Designing an antibody against a Mucilaginibacter DUF7674 protein

The binder covers a largely helical surface of a DUF7674 domain-containing protein from Mucilaginibacter, where aromatic side chains lie among polar and charged ones, bordered by loops.

Target sequence: MSAWRKRAIECLPSLKKDFEDPQTSIYGVFMELLPVTVASHKSNNVAQLKKNYDFAEWCFRQKSENLWNAAGVSFYEHLGDKSETL

Starting antibody Fv: VH: EVQLQQSGPVLVKPGASVKISCKASGYIFTIFDMHWVRQSNGKSLEWIGRISQRFDEISYKHNFKDKASLTVDKSSSTAYMELHSLTSEDSAVYYCARSNALYWGQGTTLTVSS VL: QAVVTQESALTTSPGETVTLTCRSSTGAITVDDDVNWVQEKPDHLFTGLIAGPDYRSPGVPARFSGSLIGDKAALTITGAQTEDEAIYFCALYGNGRSVFGGGTKLTVL

This is the structural model for those sequences.
């Protein structure tokens, strides 16, 4: 299991089967993570926010360009437009 | 909204150099790579190279390594491609495109004519 | 050196479902590949449709979808419209490089 799949499961253990699916892309992971992050902002769930942002930051720092592009397009740009939470 | 605005069309003679600009707006310029692509009369797309601001890296397709020079000006959110030693084979429409190819500039027509 | 292969031309009719494919010479296209789909309309108007195998860009009509089918990437237009007549390119991005396919001319009659 890839490093990003393991880290995604740590963020959202309830989606373990979805994230283990070999057809689930990193873009798909972020599209699941985004609504949880928005909800966690509304509910002030600091623990979940920390997990979600740590995962996105880890992807953004990788040399693998698909991880980096997905974090930018699927996560940060959506959050930047709505909450300015960068 | 994301926009990539390129400089206007260029007509030059063989041997010249030109510099094409691509001004970005509507996103944080430094987050994404900028790619450069050309389209010749044969309708194929040819990737030229990309500049990565996050890693301070530039990659070129091998045949463009001595033809193109990619730079950015972070303060003006503008990417540049300089093309050197132009020949008629370099006549094409040149595009900037943000990484993952979702957003494209309008194109810059380069005509190299003797 | 990778070669990306697409159908040269496809014809469909309004309301029909059509699938365009994209194959890599270096092996199967997987979820770990950054596959992009781009539409070219007259006059040299390029619009990005899909990033990765399945992320649809904001503002792109929902009838466009990206997927992986077997070893290939696919762009499906569900309920094609006459304005979908265009040239469609796929590109593979990896190792700091991008490779474009030859493009598929879609005719909608």
């Amino acid at each position: 299991m890839s490093a990003w799949r393991k880290r995604a499961i740590e963020c959202l253990p309830s989606l373990k089967k979805d994230f283990e699916d070999p057809q689930t892309s990193i873009y798909g992971v972020f599209m699941e993570l985004l609504p949880v992050t928005v909800a966690s902002h509304k509910s002030n769930n600091v623990a979940q926010l920390k997990k979600n942002y740590d995962f996105a930051e880890w992807c953004f720092r990788q040399k693998s360009e698909n991880l980096w592009n997905a974090a930018g397009v699927s996560f940060y740009e959506h959050l930047g437009d709505k909450s300015e939470t960068l | 909204e994301v926009q990539l605005q390129q400089s206007g069309p260029v007509l030059v003679k063989p041997g010249a150099s030109v510099k094409i600009s691509c001004k970005a707006s509507g996103y944080i310029f430094t987050i994404f790579d900028m790619h450069w692509v050309r389209q010749s009369n044969g309708k194929s797309l040819e990737w030229i190279g990309r500049i990565s601001q996050r890693f301070d890296e530039i990659s070129y397709k091998h045949n463009f390594k001595d033809k193109a020079s990619l730079t950015v000006d972070k303060s003006s959110s503008t990417a540049y491609m300089e093309l050197h030693s132009l020949t008629s084979e370099d006549s094409a429409v040149y595009y900037c495109a943000r990484s993952n190819a979702l957003y494209w500039g309008q194109g810059t027509t380069l005509t190299v004519s003797s | 050196q990778a070669v990306v292969t697409q159908e040269s031309a496809l014809t469909t009719s309004p309301g029909e479902t059509v699938t365009l494919t994209c194959r890599s010479s270096t092996g199967a296209i997987t979820v770990d590949d950054d596959v992009n789909w781009v539409q070219e309309k007259p006059d040299h108007l390029f619009t990005g449709l899909i990033a990765g195998p399945d992320y649809r860009s904001p503002g792109v009509p929902a009838r466009f979808s990206g997927s992986l089918i077997g070893d290939k990437a696919a762009l499906t237009i569900t309920g094609a419209q006459t304005e979908d007549e265009a040239i469609y390119f796929c590109a593979l991005y990896g190792n700091g490089r991008s490779v474009f396919g030859g493009g598929t001319k879609l005719t909608v009659l």

All structures and binding changes here are computed predictions, not experimental observations. H: and L: mark the binder's heavy and light chains, each numbered sequentially, and unprefixed residues belong to the target. Each variant is built on and compared with the reference, the best design so far.

1. Would you expect H:p.Asn100Gly/L:p.Val31Ile/L:p.Asp34Glu to help this binder engage the target? Yes, it should help, and this variant becomes the reference. In CDR-L1, the longer L:Glu34 keeps a hydrogen bond to Tyr27, adds packing against it, and bonds to Asn66 instead of Asn69. L:Ile31 covers Gln23, Thr24 and Ser25 as valine does, while H:Gly100 sheds only glancing contacts. Glutamate's reach may help, but no replacement is tested alone.

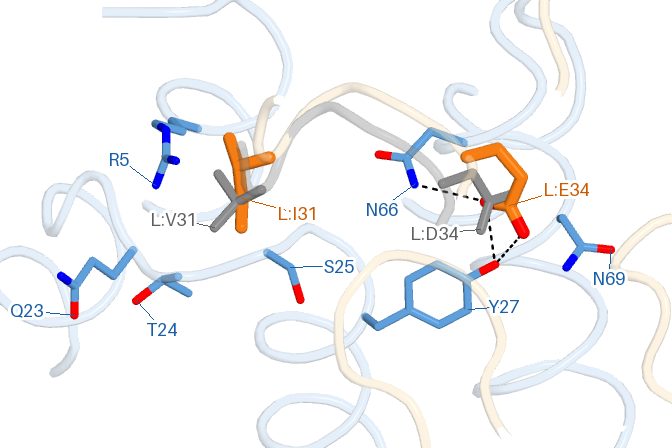
L:p.Val31Ile/L:p.Asp34Glu near Gln23, Tyr27 and Asn66, with old side chains gray, new ones orange and target residues blue. Only one of the repeated predictions is pictured each time, with dashes for its possible hydrogen bonds; the discussion ignores those that don't recur across predictions.

2. Can you determine whether binding rises after H:p.Ile31Tyr/L:p.Asp54Ser/L:p.Tyr55Asn? It is predicted to fall sharply. In the reference, H:Ile31 meets Phe60, L:Asp54 bonds to Ser25, and L:Tyr55 lies against Tyr27, Met31, Val73 and Ser74 while bonding to His78. A small amide probably cannot replace that ring, but the variant cannot be placed reliably, leaving the cause uncertain.

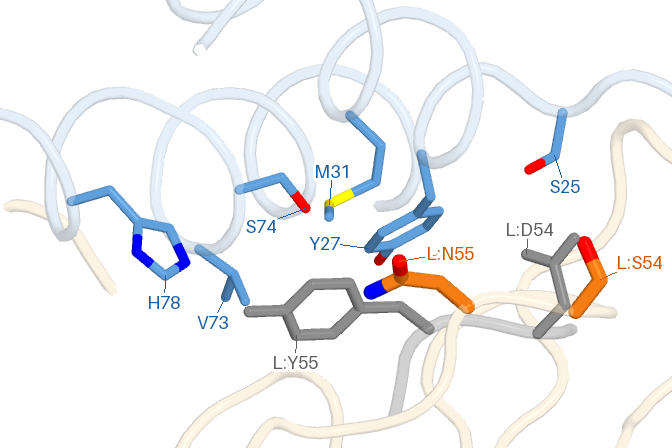
L:p.Tyr55Asn/L:p.Asp54Ser beside Ser25, Tyr27 and His78.

3. What happens to binding in the H:p.Asp33Trp/H:p.Arg54Met/H:p.Arg98Ser variant? It likely drops steeply. The reference has salt bridges from H:Arg54 to Glu57 and H:Arg98 to Glu77, which neutral side chains cannot make. Tryptophan might also crowd Trp68, where H:Asp33 rests. No dependable structure is available to check either idea.

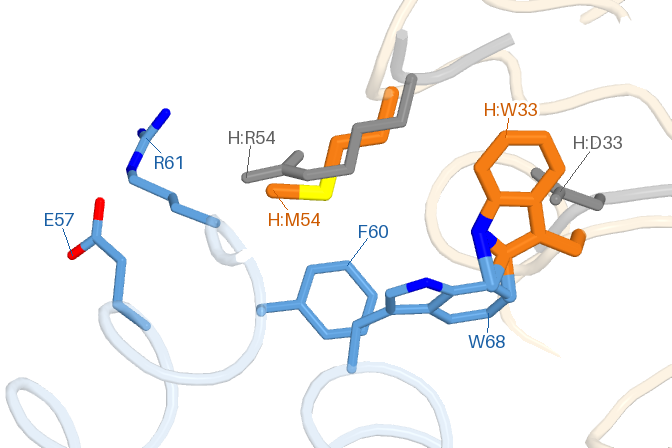
H:p.Arg54Met/H:p.Asp33Trp near Glu57, Phe60 and Trp68.

4. Would you expect H:p.Ile31Val/L:p.Val35Leu to help? No, it should hinder engagement. In CDR-H1, H:Val31 still meets Phe60 but lacks the backbone hydrogen bond to Trp68, while H:Ser99 gains a bond to Asn69. Neither residue at L:35 steadily touches the target. These contacts do not clearly explain the decline.

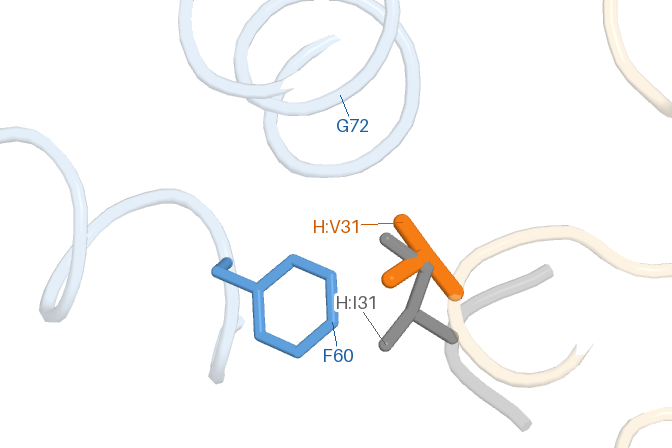
H:p.Ile31Val beside Phe60 and Gly72.

5. Does binding rise after L:p.Tyr93Phe/L:p.Ser98Ala? Yes, predicted binding rises, making this the reference. Both CDR-L3 replacements remove a hydroxyl. L:Phe93 loses steady packing against Glu65, and L:98 has no lasting contact either way. Elsewhere, L:Glu34 gains a hydrogen bond to Asn69 and H:Ile31 loses its bond to Trp68. The benefit may be indirect.

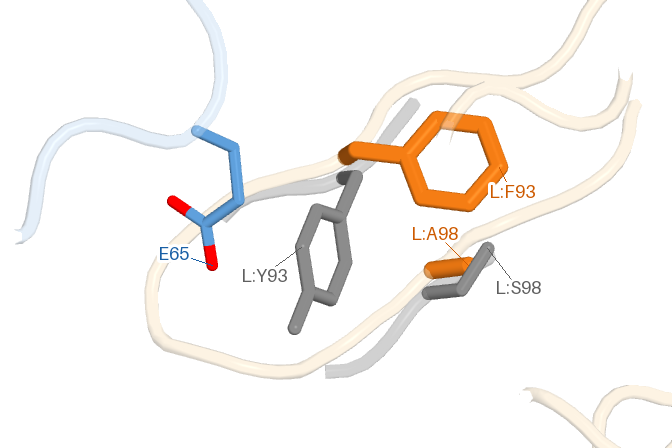
L:p.Tyr93Phe/L:p.Ser98Ala shown with Glu65.

6. What happens to binding with H:p.Leu102Val/L:p.Gly52His/L:p.Tyr55Trp? It likely goes far down. In the reference, H:Leu102 touches Val73, L:Gly52 grazes Tyr27 and Asn66, and L:Tyr55 bonds to His78. Larger residues could crowd CDR-L2 against the target, though without a trustworthy model of the complex this remains a guess.

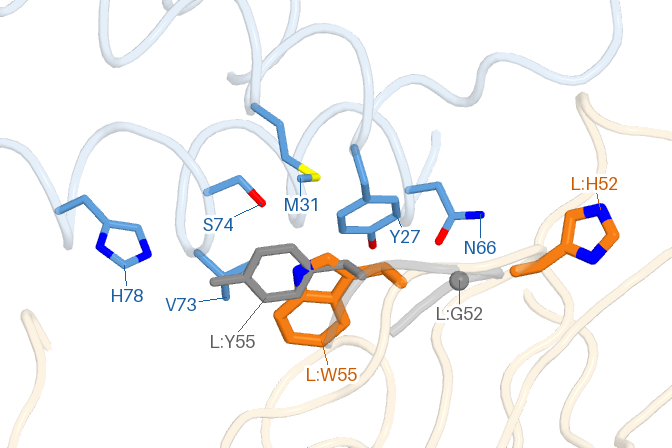
L:p.Tyr55Trp/L:p.Gly52His near Tyr27, Asn66 and His78.

7. Would you expect L:p.Pro53Thr/L:p.Arg97Lys to aid engagement? Yes, it should, and both replacements enter the reference. L:Thr53 only brushes Ser25, where proline packs, and L:Lys97 loses arginine's faint contact with Glu65. Meanwhile L:Phe93 settles against Glu65. The loops may adjust favorably, but the direct contacts do not explain the gain.

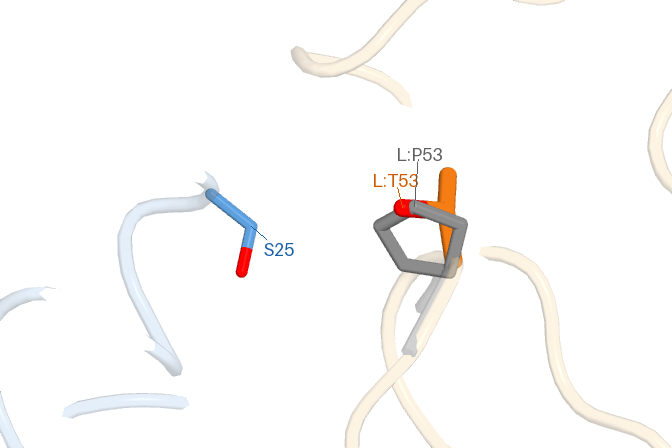
L:p.Pro53Thr beside Ser25.

8. Can you determine whether binding rises after H:p.Ile31Val/L:p.Tyr55Leu? Computed binding falls greatly. H:Val31 retains Phe60, but L:Leu55 keeps only Tyr27, losing Met31, Val73, Ser74 and the hydrogen bond to His78. Leucine lacks tyrosine's broad face and polar tip, a plausible cause, although the valine may contribute.

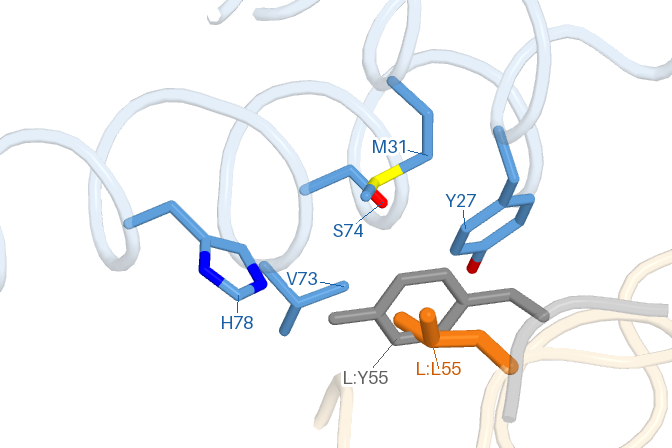
L:p.Tyr55Leu with Tyr27, Met31, Val73 and His78.

9. What happens to binding in the H:p.Ser99His/L:p.Ile31Thr variant? It likely falls a long way. In CDR-H3, H:His99 extends serine's Trp68 contact to Glu65 and Asn69. L:Thr31 keeps its packing and adds hydrogen bonds to Arg5, Asn66 and the Pro22 backbone. However, L:Glu34 loses its Tyr27 packing and Asn66 bond, suggesting that the new contacts displace better ones.

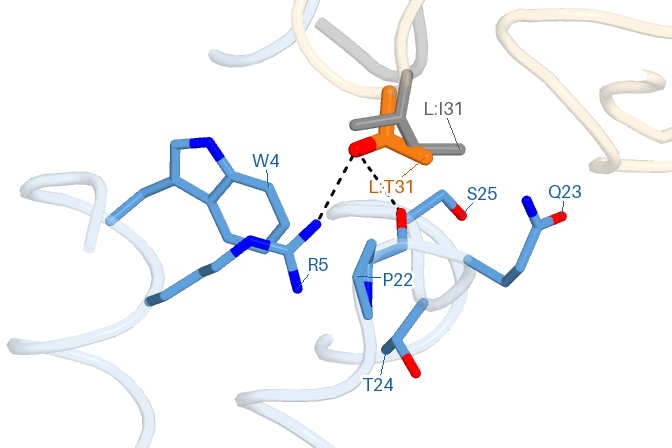
L:p.Ile31Thr near Arg5, Pro22 and Gln23.

10. Would you expect H:p.Phe55Val/L:p.Glu34Ala to help? No, it should severely hinder engagement. L:Ala34 still touches Asn66 but cannot make glutamate's hydrogen bonds to Tyr27, Asn66 and Asn69. In CDR-H2, H:Val55 loses Lys63, and the salt bridge from H:Glu57 to Lys63 disappears. Either shortened side chain could contribute.

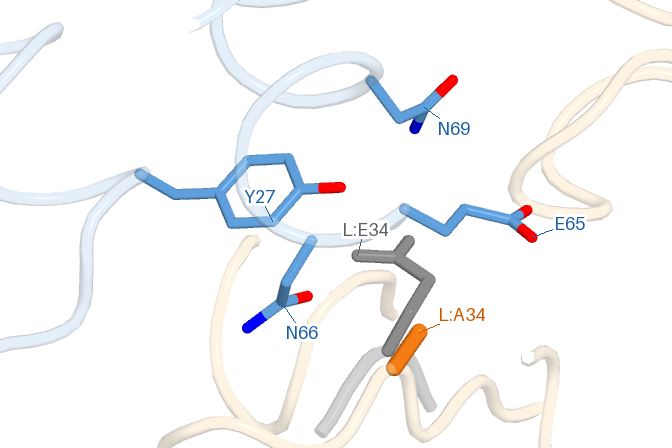
L:p.Glu34Ala with Tyr27, Asn66 and Asn69.

11. Does binding rise after L:p.Ile31Thr/L:p.Glu34Asn? No, modelled binding drops sharply. L:Thr31 again adds polar contacts, but L:Asn34 retains only packing against Asn66. Asparagine is shorter than glutamate and uncharged, so polarity alone appears insufficient to hold the hydrogen bonds here.

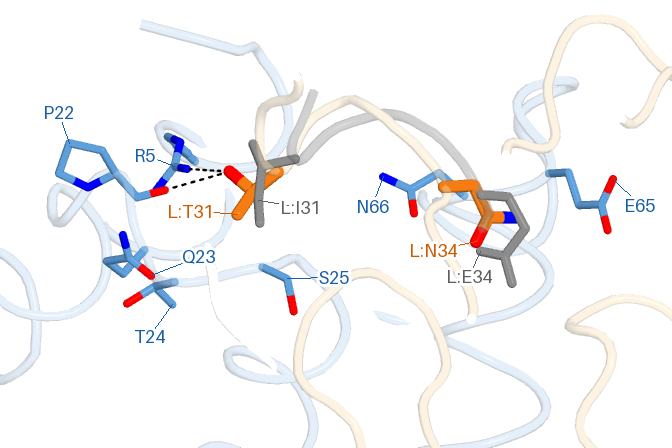
L:p.Ile31Thr/L:p.Glu34Asn near Arg5, Pro22 and Asn66.

12. What happens to binding with H:p.Ser99Phe/L:p.Ile31Thr/L:p.Gly94Asp? It likely weakens greatly. H:Phe99 gives up Trp68 and merely skims Glu65 and Asn69. L:Thr31 makes its extra bonds, while L:Glu34 loses its bond to Asn66. L:Asp94 lacks glycine's slight contact with Glu65. Bulk at H:99 or an added acid near Glu65 may be unwelcome.

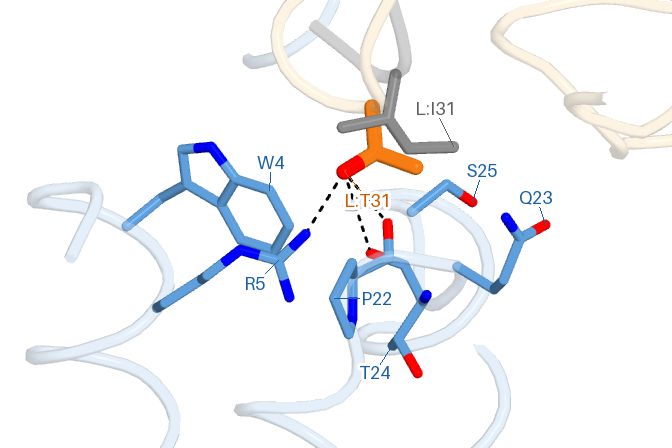
L:p.Ile31Thr beside Trp4, Arg5 and Pro22 through Ser25.

13. Would you expect H:p.Arg54Ser/H:p.Leu102Phe to improve engagement? No, it should be much poorer. H:Ser54 still touches Phe60 but loses arginine's hydrogen bond to that backbone and its packing against Trp68, probably for lack of reach. H:Phe102 loses leucine's contact with Val73, so the cost may be shared.

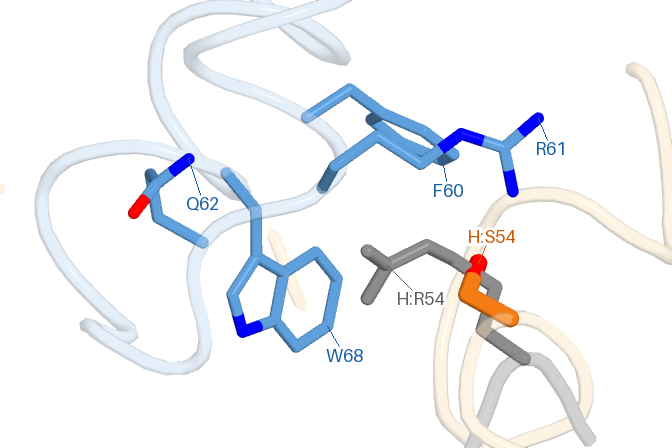
H:p.Arg54Ser near Phe60 and Trp68.

14. Can you determine whether binding rises after H:p.Phe55Ile/L:p.Asn95Leu/L:p.Lys97Gln? Predicted binding stays about flat, and the reference stands. Both H:55 and H:Glu57 lose contact with Lys63, L:95 still lacks a steady partner, and L:Gln97 just grazes Glu65. The Lys63 contacts thus seem dispensable, which points toward L:Ala34 as the larger problem in variant 10.

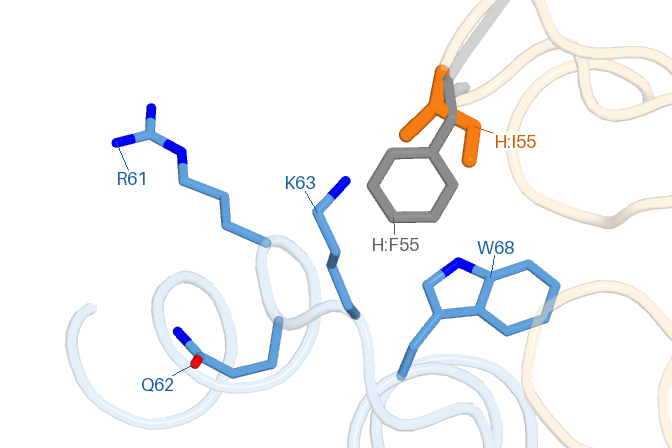
H:p.Phe55Ile with Gln62, Lys63 and Trp68.

15. What happens to binding in the L:p.Ile31Thr/L:p.Phe93Tyr variant? It likely goes down. L:Tyr93 meets Glu65 as phenylalanine does, L:Thr31 adds bonds to Arg5 and Pro22, and H:Leu102 leaves Val73. Hydroxyls must shed water to enter an interface, and the new bonds may not repay that cost.

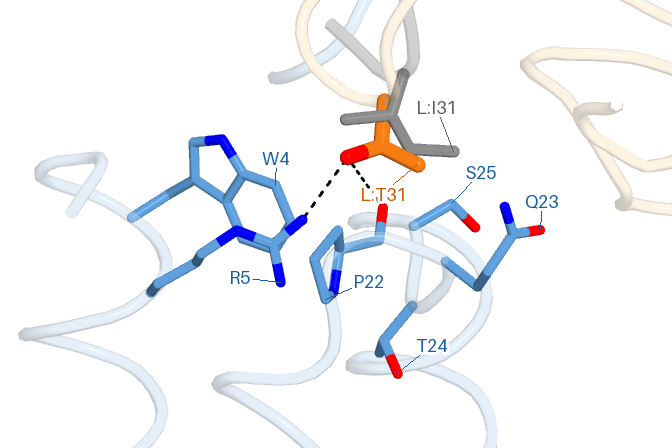
L:p.Ile31Thr near Arg5, Pro22 and Thr24.

16. Would you expect L:p.Ile31Thr/L:p.Glu34Asp to help? No, it should strongly hinder engagement. L:Thr31 adds its polar contacts, but L:Asp34 loses the bonds to Tyr27, Asn66 and Asn69 and sits near the like-charged Glu65. Aspartate does bond to Tyr27 and Asn69 in the starting design, so its surroundings probably matter along with its shorter reach.

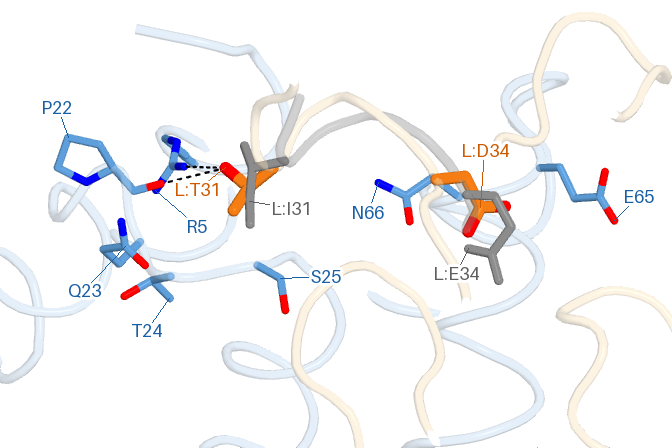
L:p.Ile31Thr/L:p.Glu34Asp beside Arg5, Glu65 and Asn66.

17. Does binding rise after H:p.Phe32Tyr/L:p.Pro58Lys/L:p.Gly96Ala? No, it is expected to stay roughly level, leaving the reference unchanged. H:Tyr32 keeps the packing against Gly72, Val73 and Glu77, reaches Trp68, and bonds to Glu77 and the Val73 backbone. L:Lys58 meets His78 more fully than proline. L:Ala96 loses a backbone bond to Glu65, and L:Glu34 stops packing there, perhaps cancelling those gains.

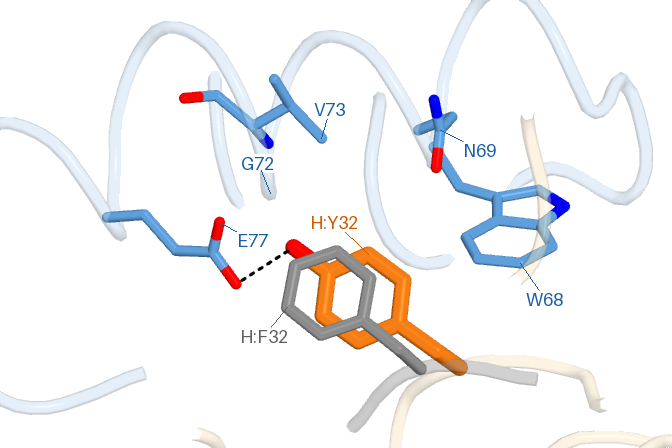
H:p.Phe32Tyr with Trp68, Val73 and Glu77.

The best design is variant 7, which also carries the replacements of variants 1 and 5. It is predicted to bind far better than the start, with moderate confidence in the modelled interface.

Final sequence: VH: EVQLQQSGPVLVKPGASVKISCKASGYIFTIFDMHWVRQSNGKSLEWIGRISQRFDEISYKHNFKDKASLTVDKSSSTAYMELHSLTSEDSAVYYCARSGALYWGQGTTLTVSS VL: QAVVTQESALTTSPGETVTLTCRSSTGAITIDDEVNWVQEKPDHLFTGLIAGTDYRSPGVPARFSGSLIGDKAALTITGAQTEDEAIYFCALFGNGKAVFGGGTKLTVL

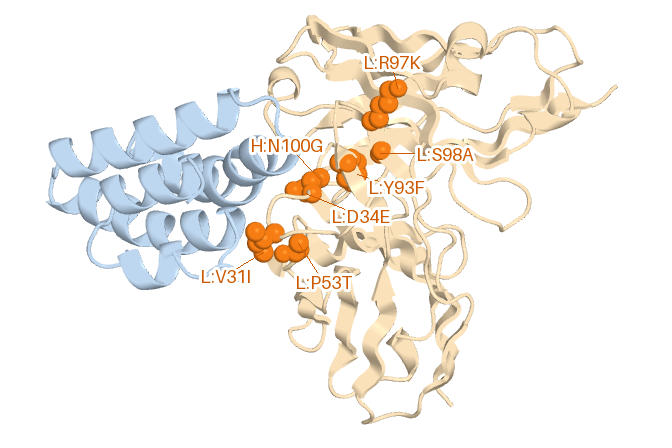
The final complex, with the target pale blue, the binder pale orange and side chains that differ from the start as orange spheres.

Against this target, the predictions favor glutamate at L:34, long enough to bond with Tyr27, Asn66 and Asn69, and tyrosine at L:55, spanning Tyr27, Met31, Val73 and Ser74 while bonding to His78. They also favor nonpolar isoleucine at L:31 over Gln23 to Ser25, and phenylalanine at L:93 beside Glu65. On the heavy chain, they support keeping H:Ile31 and H:Arg54 against Phe60, an aromatic ring at H:32 over Gly72 and Val73, H:Arg98 paired with Glu77, and the small H:Ser99 by Trp68. The Lys63 contacts look more forgiving.

Because replacements always come in groups, each preference is an inference. The predictions disfavor variants that shorten L:Glu34, replace L:Tyr55, remove those arginines, enlarge H:Ser99 or put threonine at L:31, even when extra hydrogen bonds appear.